A tryptophan on a helix, with charged residues close by, was the most distinctive feature of the site addressed here. The target was 30S ribosomal protein S5 alanine N-acetyltransferase from an Oceanospirillaceae bacterium, and the binder was a helical miniprotein of 63 residues. Every structure was a prediction and every outcome was inferred from those structures, with nothing measured.

Target sequence: MLPKPDFHTRHGHIRLIVASDAAELLDYYWRNRTHLAPWEPAPAPDFYKQQNMLDRILEAEGEFHAGKQIKLGVFNTNNKLLASIDFSQIVWGPMQACFLGYSIDAQHQGKGLMQEFLEPCIGFVFQKIGLHRIQASYMTNNQRSGKLLEKLGFEKEGIAKQYLKIGGQWHDHVLTAKISSYSTPNQ

Starting binder: MDEDLERMSKEELIELVVDLYGSDPDYAELFTDPEARAEAKAALADVSKDDLRILIRIWLARQ

This is the structural model for those sequences.
Amino acid sequence: MLPKPDFHTRHGHIRLIVASDAAELLDYYWRNRTHLAPWEPAPAPDFYKQQNMLDRILEAEGEFHAGKQIKLGVFNTNNKLLASIDFSQIVWGPMQACFLGYSIDAQHQGKGLMQEFLEPCIGFVFQKIGLHRIQASYMTNNQRSGKLLEKLGFEKEGIAKQYLKIGGQWHDHVLTAKISSYSTPNQ
Amino acid sequence: MDEDLERMSKEELIELVVDLYGSDPDYAELFTDPEARAEAKAALADVSKDDLRILIRIWLARQ
């Protein structure tokens, strides 16, 4: 069973998103739909339903207990969801890796907050969960994500051509990864 | 406002969602840009009345 993350940073409380957060998750996706749309695949037509949020949360809870996913929210003191952080597709054995996805509330962009929130989560994944490698990708023209991942110590590994369909078009993505400093270094 | 939400039509609930969220300075385009407002209403057209009420209640709880 994975250890449960629970962190307090200067601007947020970071924890697992749970079933009682379904309304907050619905609100988060609704109010952030326009600023996230250029960078993310389009949601399904019936996406904005509390039941769909609850179903996604219950699936993530099962995946957490199976050691396959860690779905985090960053909440303020009024319990408003400010950011979503997802470590998904956790694979054990010789790979010991996952994918990182994240988004932040439109009001909180450009203030260094995503870095503040991600740093302890990445540390937790390497130190407490024990993964070796975290993978993240971003659209080639997404300068904000590129700079953030570089500041977090991610290194570019390649270009995935036509990686995701976003806004009706296939887009190249930069592939990046960060390697744990807690592993025995290669000689 | 809670008891009024149960009596409102779907169109009235959609208008209220857009009005409330647009009163936030970060989303003021919902008041000032007719295309942004129309797009927001279209995105809510398939949202149930219960889910529209949830959006309204969440917004109000933060005031």
């Amino acid at each position: 069973m994975l250890p449960k993350p629970d962190f307090h940073t200067r601007h947020g409380h970071i924890r697992l998103i749970v079933a009682s957060d379904a309304a907050e998750l619905l609100d988060y996706y609704w109010r952030n739909r326009t600023h996230l749309a250029p960078w993310e695949p389009a949601p399904a037509p019936d996406f904005y339903k509390q039941q769909n949020m609850l179903d996604r949360i219950l699936e993530a809870e099962g995946e957490f207990h199976a050691g396959k996913q860690i779905k985090l929210g960053v909440f303020n003191t009024n319990n408003k969801l400010l950011a979503s952080i997802d470590f998904s597709q956790i694979v054990w054995g010789p790979m010991q890796a996952c994918f990182l996805g994240y988004s932040i509330d439109a009001q909180h962009q450009g203030k260094g907050l995503m870095q503040e929130f991600l740093e302890p989560c990445i540390g937790f994944v390497f130190q407490k969960i024990g993964l070796h490698r975290i993978q993240a990708s971003y659209m080639t023209n997404n300068q904000r994500s590129g700079k953030l991942l570089e500041k977090l110590g991610f290194e570019k590994e390649g270009i995935a051509k036509q990686y995701l369909k976003i806004g009706g078009q296939w887009h190249d993505h930069v592939l990046t990864a960060k390697i744990s400093s807690y592993s025995t270094p290669n000689q | 406002m809670d008891e009024d939400l149960e009596r409102m039509s779907k169109e009235e609930l959609i208008e209220l969602v857009v009005d409330l969220y647009g009163s936030d300075p970060d989303y003021a385009e919902l008041f000032t840009d007719p295309e942004a407002r129309a797009e927001a209403k279209a995105a809510l057209a398939d949202v149930s009345k219960d889910d529209l009420r949830i959006l309204i209640r969440i917004w109000l709880a933060r005031q």

In the starting model, the target's Trp30 was surrounded by binder residues Val17, Tyr21, Ala40, Ala43, Leu44 and Leu55. Along the binder's fifth helix, Ile54 and Ile58 lay against target Ala23 and its neighbours, while Arg62 formed salt bridges with target Glu24 and Asp27. Binder Tyr21 also hydrogen-bonded to Asp27, and the loop following it reached target Arg31 and Gln107.

In each round, a script introduced one or more mutations into the reference, meaning the best design up to that point, and the variant was compared with it.

## Round 1: L55F

L55F was predicted to be damaging. Leu55, in the binder's fifth helix, had rested against target Leu26, Asp27 and Trp30, whereas the phenylalanine variant could not be placed on the target with confidence. Both side chains are hydrophobic, so shape was the likelier problem: a rigid ring may not fit a space that suits a branched leucine. The starting design remained the reference.

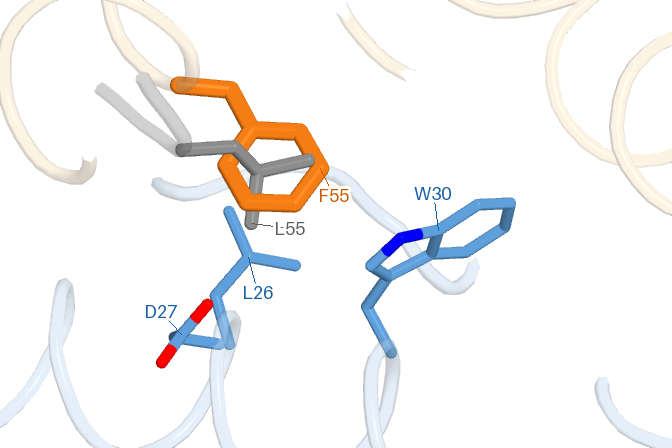
L55F beside target Leu26, Asp27 and Trp30, with the old side chain in gray, the new one in orange and target residues in blue. Here and below, any dashes link polar atoms that lie close in one sampled model; a bond that most other predictions lack is treated as absent in the text.

## Round 2: A43V

With A43V, the modelled interaction became much stronger. Ala43, in the binder's fourth helix, had touched only Trp30 on the target, and valine kept that contact while also reaching target Tyr48. Its extra methyl groups probably filled space beside these aromatic rings. Elsewhere, binder Leu30 met target Thr34, and binder Leu55 lost its contact with target Asp27. The mutation was carried forward.

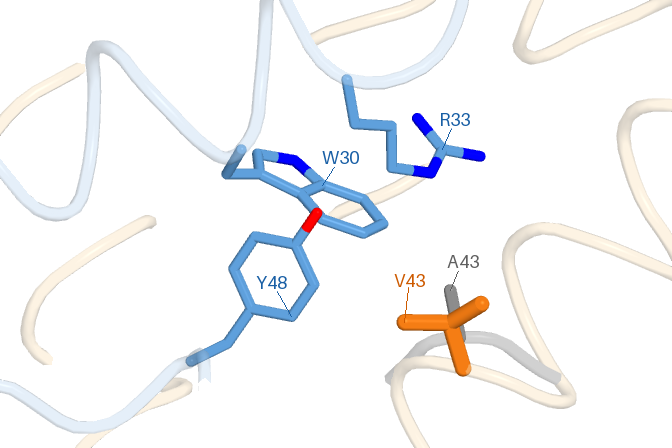
A43V with target Trp30, Arg33 and Tyr48.

## Round 3: S48P

S48P was predicted to be advantageous. Ser48, in the loop before the binder's fifth helix, had made no lasting contact with the target, but proline settled against target Lys49. A proline ring offers nonpolar surface to the hydrocarbon part of a lysine and also restricts the backbone, and either effect could have helped. Pro48 joined the reference.

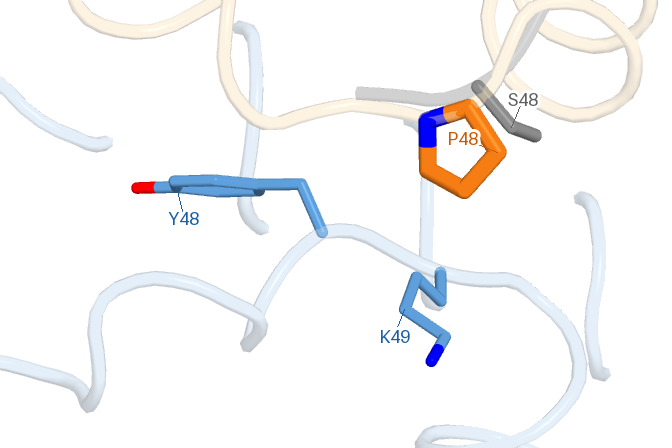
S48P next to target Tyr48 and Lys49.

## Round 4: Y27N

The modelled interaction grew stronger with Y27N. In the reference, this binder loop tyrosine had leaned on target Arg31, while the shorter asparagine hydrogen-bonded to that residue's backbone.

The surroundings shifted too. Binder Glu29 gained a hydrogen bond to target Thr34, and binder Asp26 came against target Ala106 and near the like-charged Asp105. Binder Leu30 and Phe31 lost their contacts with target Thr34 and Trp30, respectively. A small polar residue may have let the loop settle more favorably, and Asn27 was kept.

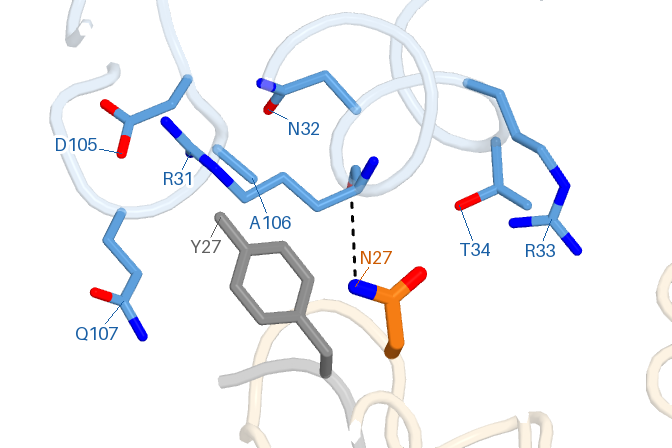
Y27N with target Arg31 to Thr34 and Asp105 to Gln107.

## Round 5: E29L, E39F and L55M

Together, E29L, E39F and L55M were predicted to be severely damaging, and no reliable binding arrangement emerged. Binder Glu29 had hydrogen-bonded to target Thr34 and binder Glu39 had formed a salt bridge with target Arg33, interactions that leucine and phenylalanine side chains cannot supply. Methionine also replaced the branched Leu55 beside target Leu26, Asp27 and Trp30. The blame could not be divided among the mutations, and all were discarded.

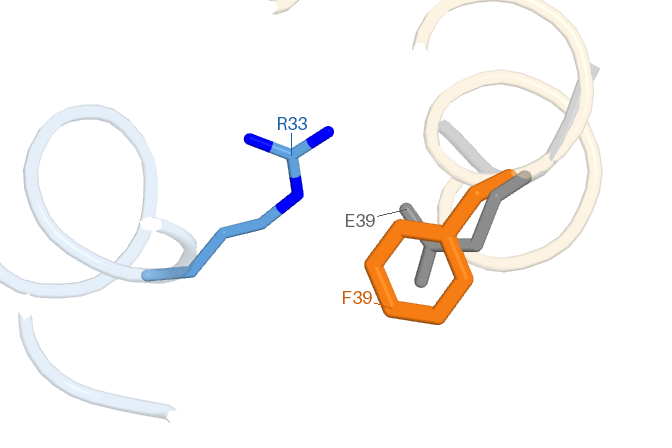
E39F near target Arg33, with the variant laid onto the earlier design's pose.

## Round 6: E35A

E35A was predicted to be tolerated, with no appreciable change. Neither glutamate nor alanine at this position in the binder's fourth helix made steady contact with the target, which probably explains the indifference. A hydrogen bond appeared between binder Asp26 and the backbone of target Gln107, but brought no overall gain. The reference kept Glu35.

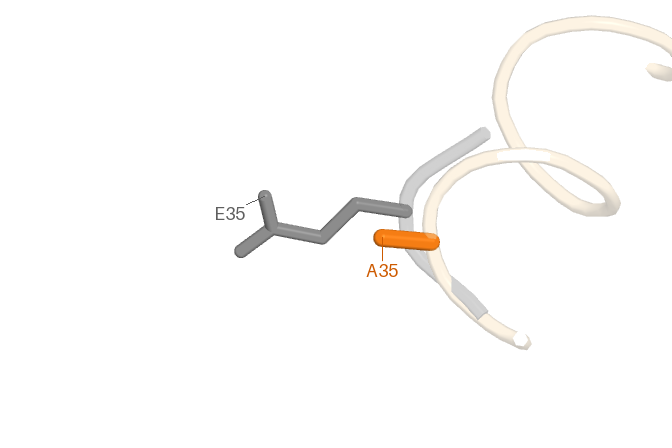
E35A, with no target residue close enough to be drawn.

## Round 7: E11D, I54V and I58V

Combining E11D, I54V and I58V made the modelled interaction stronger. Binder position 11, in the second helix, stayed clear of the target. In the fifth helix, Val54 retained the contacts of isoleucine with target Ala23, Leu26 and Gln50, and Val58 retained those with Ala23 and Asp27.

Valine is an isoleucine shortened by one carbon, and the smaller side chains evidently sufficed to reach this surface. The unchanged contacts did not explain the gain, however, and no single mutation could be credited. All three were carried forward.

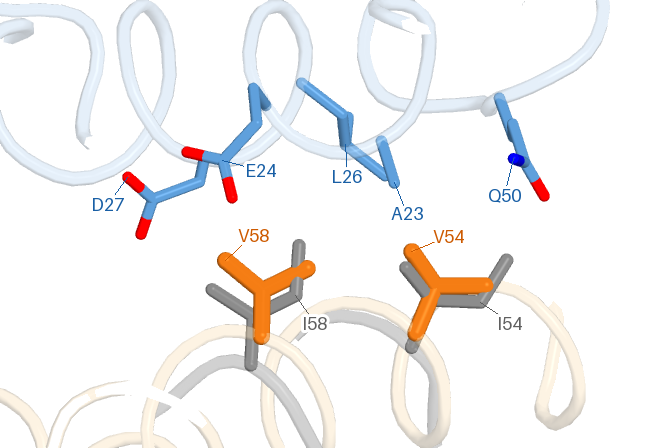
I54V and I58V facing target Ala23, Glu24, Leu26, Asp27 and Gln50.

## Round 8: W59L

The modelled interaction became much weaker with W59L. Trp59, in the binder's fifth helix, had made no steady contact with the target, and leucine only grazed target Asp27. The losses lay elsewhere: binder Val17 left target Trp30, and binder Asp26 moved away from target Asp105 and Ala106. The large indole may have supported the binder's own fold, holding other residues in position. Trp59 stayed.

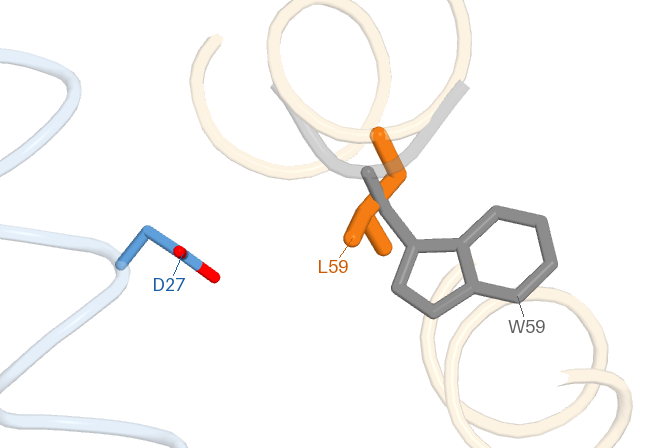
W59L near target Asp27.

## Round 9: Y21E, D26R, N27S and R62L

The set of Y21E, D26R, N27S and R62L was predicted to be highly damaging, leaving the binder's placement uncertain. Tyr21 had hydrogen-bonded to target Asp27 and lain against Trp30 and Arg31, so glutamate removed a ring and would have put a negative charge near an aspartate. Leucine could not reproduce the salt bridges from binder Arg62 to target Glu24 and Asp27.

In the binder's loop, serine replaced the asparagine bonded to the backbone of target Arg31. Arginine at position 26 might have complemented target Asp105, but any such benefit was hidden in the combined result. The reference was unchanged.

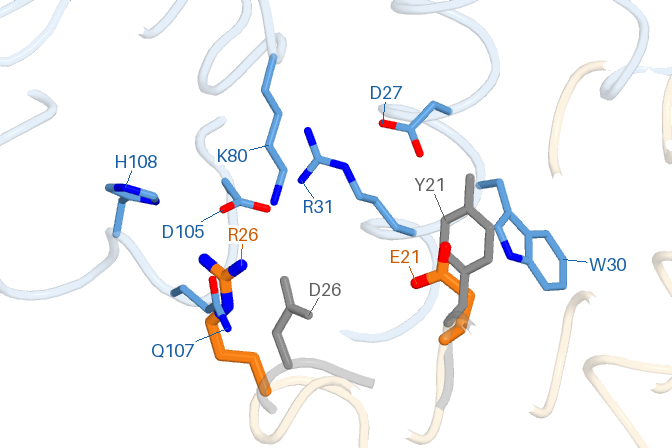
Y21E and D26R with target Asp27, Trp30, Arg31, Lys80, Asp105, Gln107 and His108, the variant being laid onto the earlier design's pose.

## Round 10: D26R, N27Y, V43S and P48S

D26R, N27Y, V43S and P48S made the modelled interaction far weaker, and the complex could not be predicted reliably. The variant undid the gains at binder positions 27 and 48, and put a small polar serine where Val43 had met target Trp30 and Tyr48. Those losses could plausibly account for the result, so the effect of arginine near target Asp105 remained unknown. None of the mutations was kept.

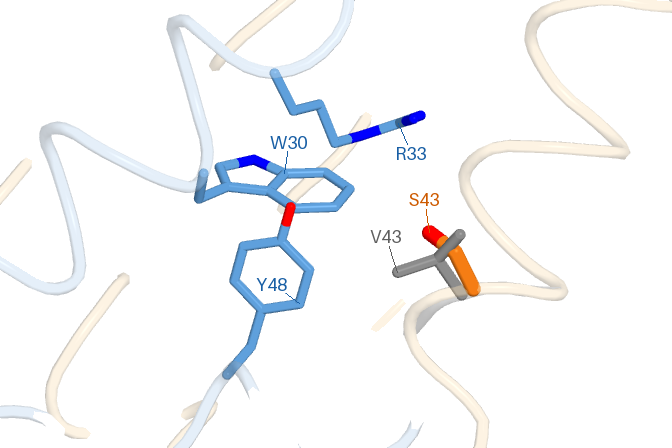
V43S with target Trp30, Arg33 and Tyr48, shown with the variant laid onto the earlier design's pose.

## Round 11: A36Q

A36Q was predicted to be damaging. Neither residue at this position in the binder's fourth helix had a steady target contact, so the effect seemed indirect. Binder Asn27 lost its hydrogen bond to the backbone of target Arg31, and binder Asp26 withdrew from target Asp105 and Ala106, although binder Phe31 regained contact with Trp30. The longer side chain may have nudged the loop out of position. Ala36 was retained.

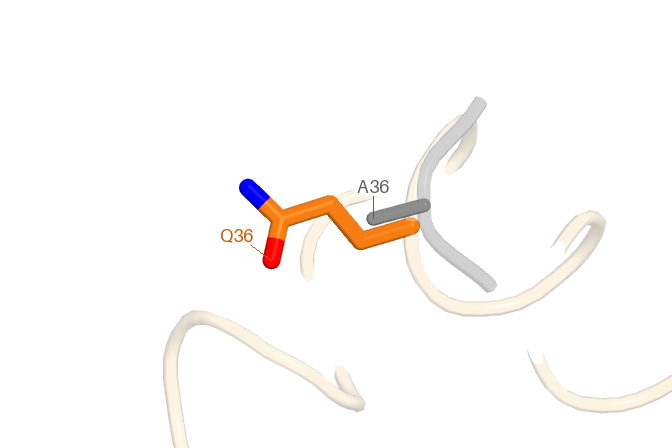
A36Q, with no target residue near enough to be shown.

## Round 12: Y21R, E39L and V43M

With Y21R, E39L and V43M, the modelled interaction weakened sharply and no dependable pose was found. Arginine could in principle pair with target Asp27, but it removed the ring of binder Tyr21 from Trp30 and would have brought positive charge near target Arg31. Leucine gave up the salt bridge from binder Glu39 to target Arg33, and methionine was longer than the valine beside Trp30 and Tyr48. The individual effects could not be separated, and the reference stood.

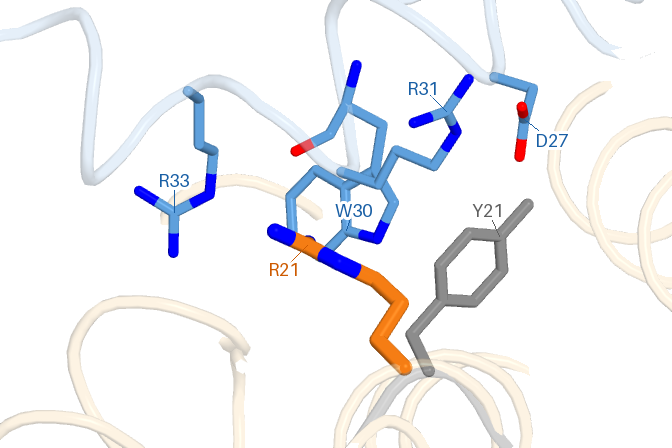
Y21R with target Asp27, Trp30, Arg31 and Arg33, after laying the variant onto the earlier design's pose.

## Round 13: D4E, F31I, E39Q and D46Y

D4E, F31I, E39Q and D46Y were jointly predicted to be advantageous. Binder positions 4 and 31 had no steady target contact before or after. At the end of the fourth helix, binder Asp46 had only brushed target Pro45, whereas tyrosine rested against it, as aromatic rings often do with proline.

Gln39 lost the salt bridge to target Arg33, which instead gained a hydrogen bond with binder Asn27. That salt bridge was therefore dispensable in this setting. Tyr46 was a plausible source of the gain, but was never tested alone. All four mutations entered the reference.

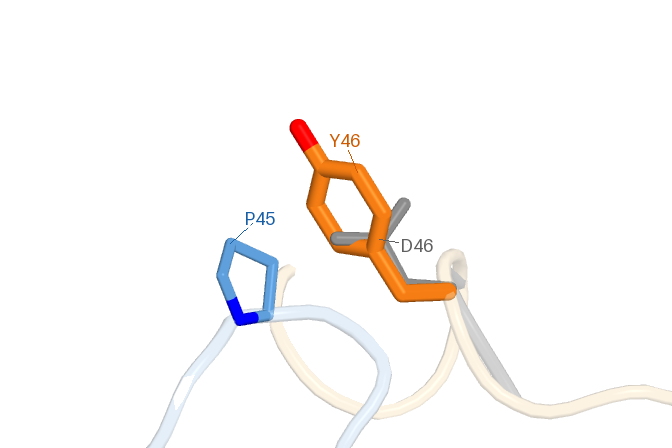
D46Y beside target Pro45.

## Round 14: V17L, P25V and Y46R

V17L, P25V and Y46R left the modelled interaction much weaker. Each new binder residue kept its predecessor's partner on the target: Leu17 touched Trp30, Val25 touched Gln107 and Arg46 touched Pro45. The only contact lost was between binder Val54 and target Leu26, which hardly explained so large a drop. Crowding at Trp30, a looser loop or the missing aromatic ring might have contributed. The variant was set aside.

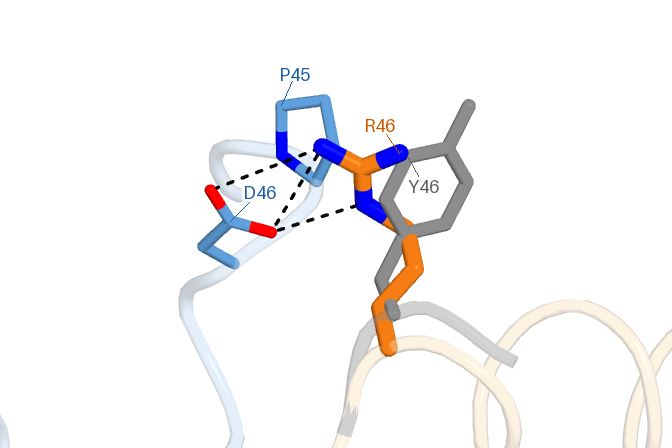
Y46R with the target's Pro45 and Asp46.

## Round 15: V43E

V43E was predicted to be tolerated, performing about as well as the reference. Glutamate gave up the contacts of binder Val43 with target Trp30 and Tyr48, but formed a salt bridge with target Arg33, the former partner of binder Glu39. The charge pair apparently compensated for the lost nonpolar contact, suggesting that this position could be satisfied in either way. With no clear gain, Val43 remained.

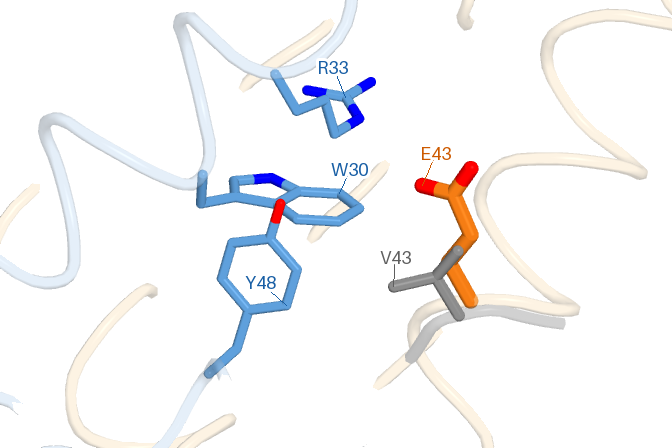
V43E among target Trp30, Arg33 and Tyr48.

## Round 16: Y21W, D26N and Y46A

The combination of Y21W, D26N and Y46A was predicted to be very damaging, and gave no trustworthy model of the complex. Tryptophan kept binder position 21 aromatic, but was bulkier and lacked the hydroxyl suited to bonding with target Asp27. Alanine removed the ring that had covered target Pro45. Asparagine took away the like charge near target Asp105, yet any relief was not enough to rescue the variant. The reference was retained.

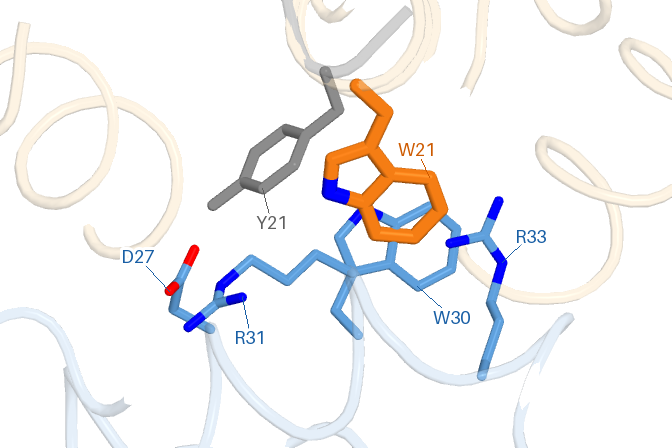
Y21W with target Asp27, Trp30, Arg31 and Arg33, the variant being superimposed on the earlier design's pose.

## The resulting design

The best design overall came from round 13 and carried D4E, E11D, Y27N, F31I, E39Q, A43V, D46Y, S48P, I54V and I58V. Its interface was modelled with confidence, and its predicted interaction was much stronger than that of the starting binder.

Final binder: MDEELERMSKDELIELVVDLYGSDPDNAELITDPEARAQAKAVLAYVPKDDLRVLIRVWLARQ

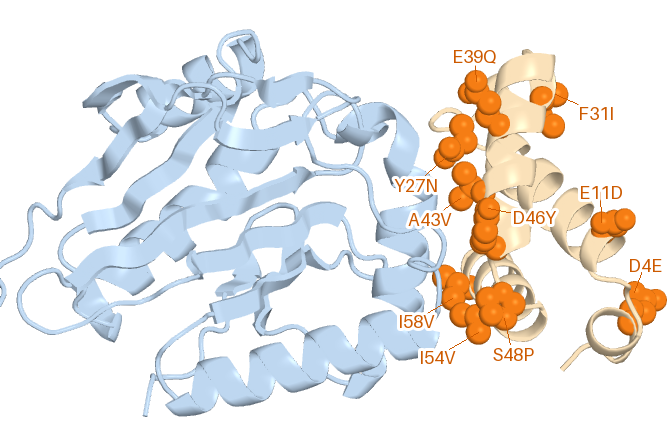
The final complex, with the target in pale blue, the binder in pale orange and side chains that differ from the start as orange spheres.

## What the predictions favored

The predictions favored surrounding target Trp30 with compact hydrophobic side chains, here binder Val17, Val43, Leu44 and Leu55, together with Tyr21. At position 43, valine clearly surpassed alanine, and a glutamate paired with target Arg33 did about as well as valine. Valines at 54 and 58 sufficed over target Ala23. Toward the edge, the models favored Pro48 against target Lys49 and, less certainly, Tyr46 against target Pro45.

The favored polar contacts ran from binder Asn27 to target Arg33 and the backbone of Arg31, from Tyr21 to Asp27, from Asp51 to the backbone of Gln50, and from Arg62 to Glu24 and Asp27. Every variant that replaced Tyr21 or Arg62 fared much worse, though always with other mutations present. The same held for binder Asp26, so removing its like charge near target Asp105 was never shown to help.

The predictions argued against phenylalanine at binder position 55, leucine in place of Trp59 and glutamine in place of Ala36. The latter two positions had no steady target contact in the reference, suggesting that a binder for this site should preserve the residues that position its interface as well as those that form it.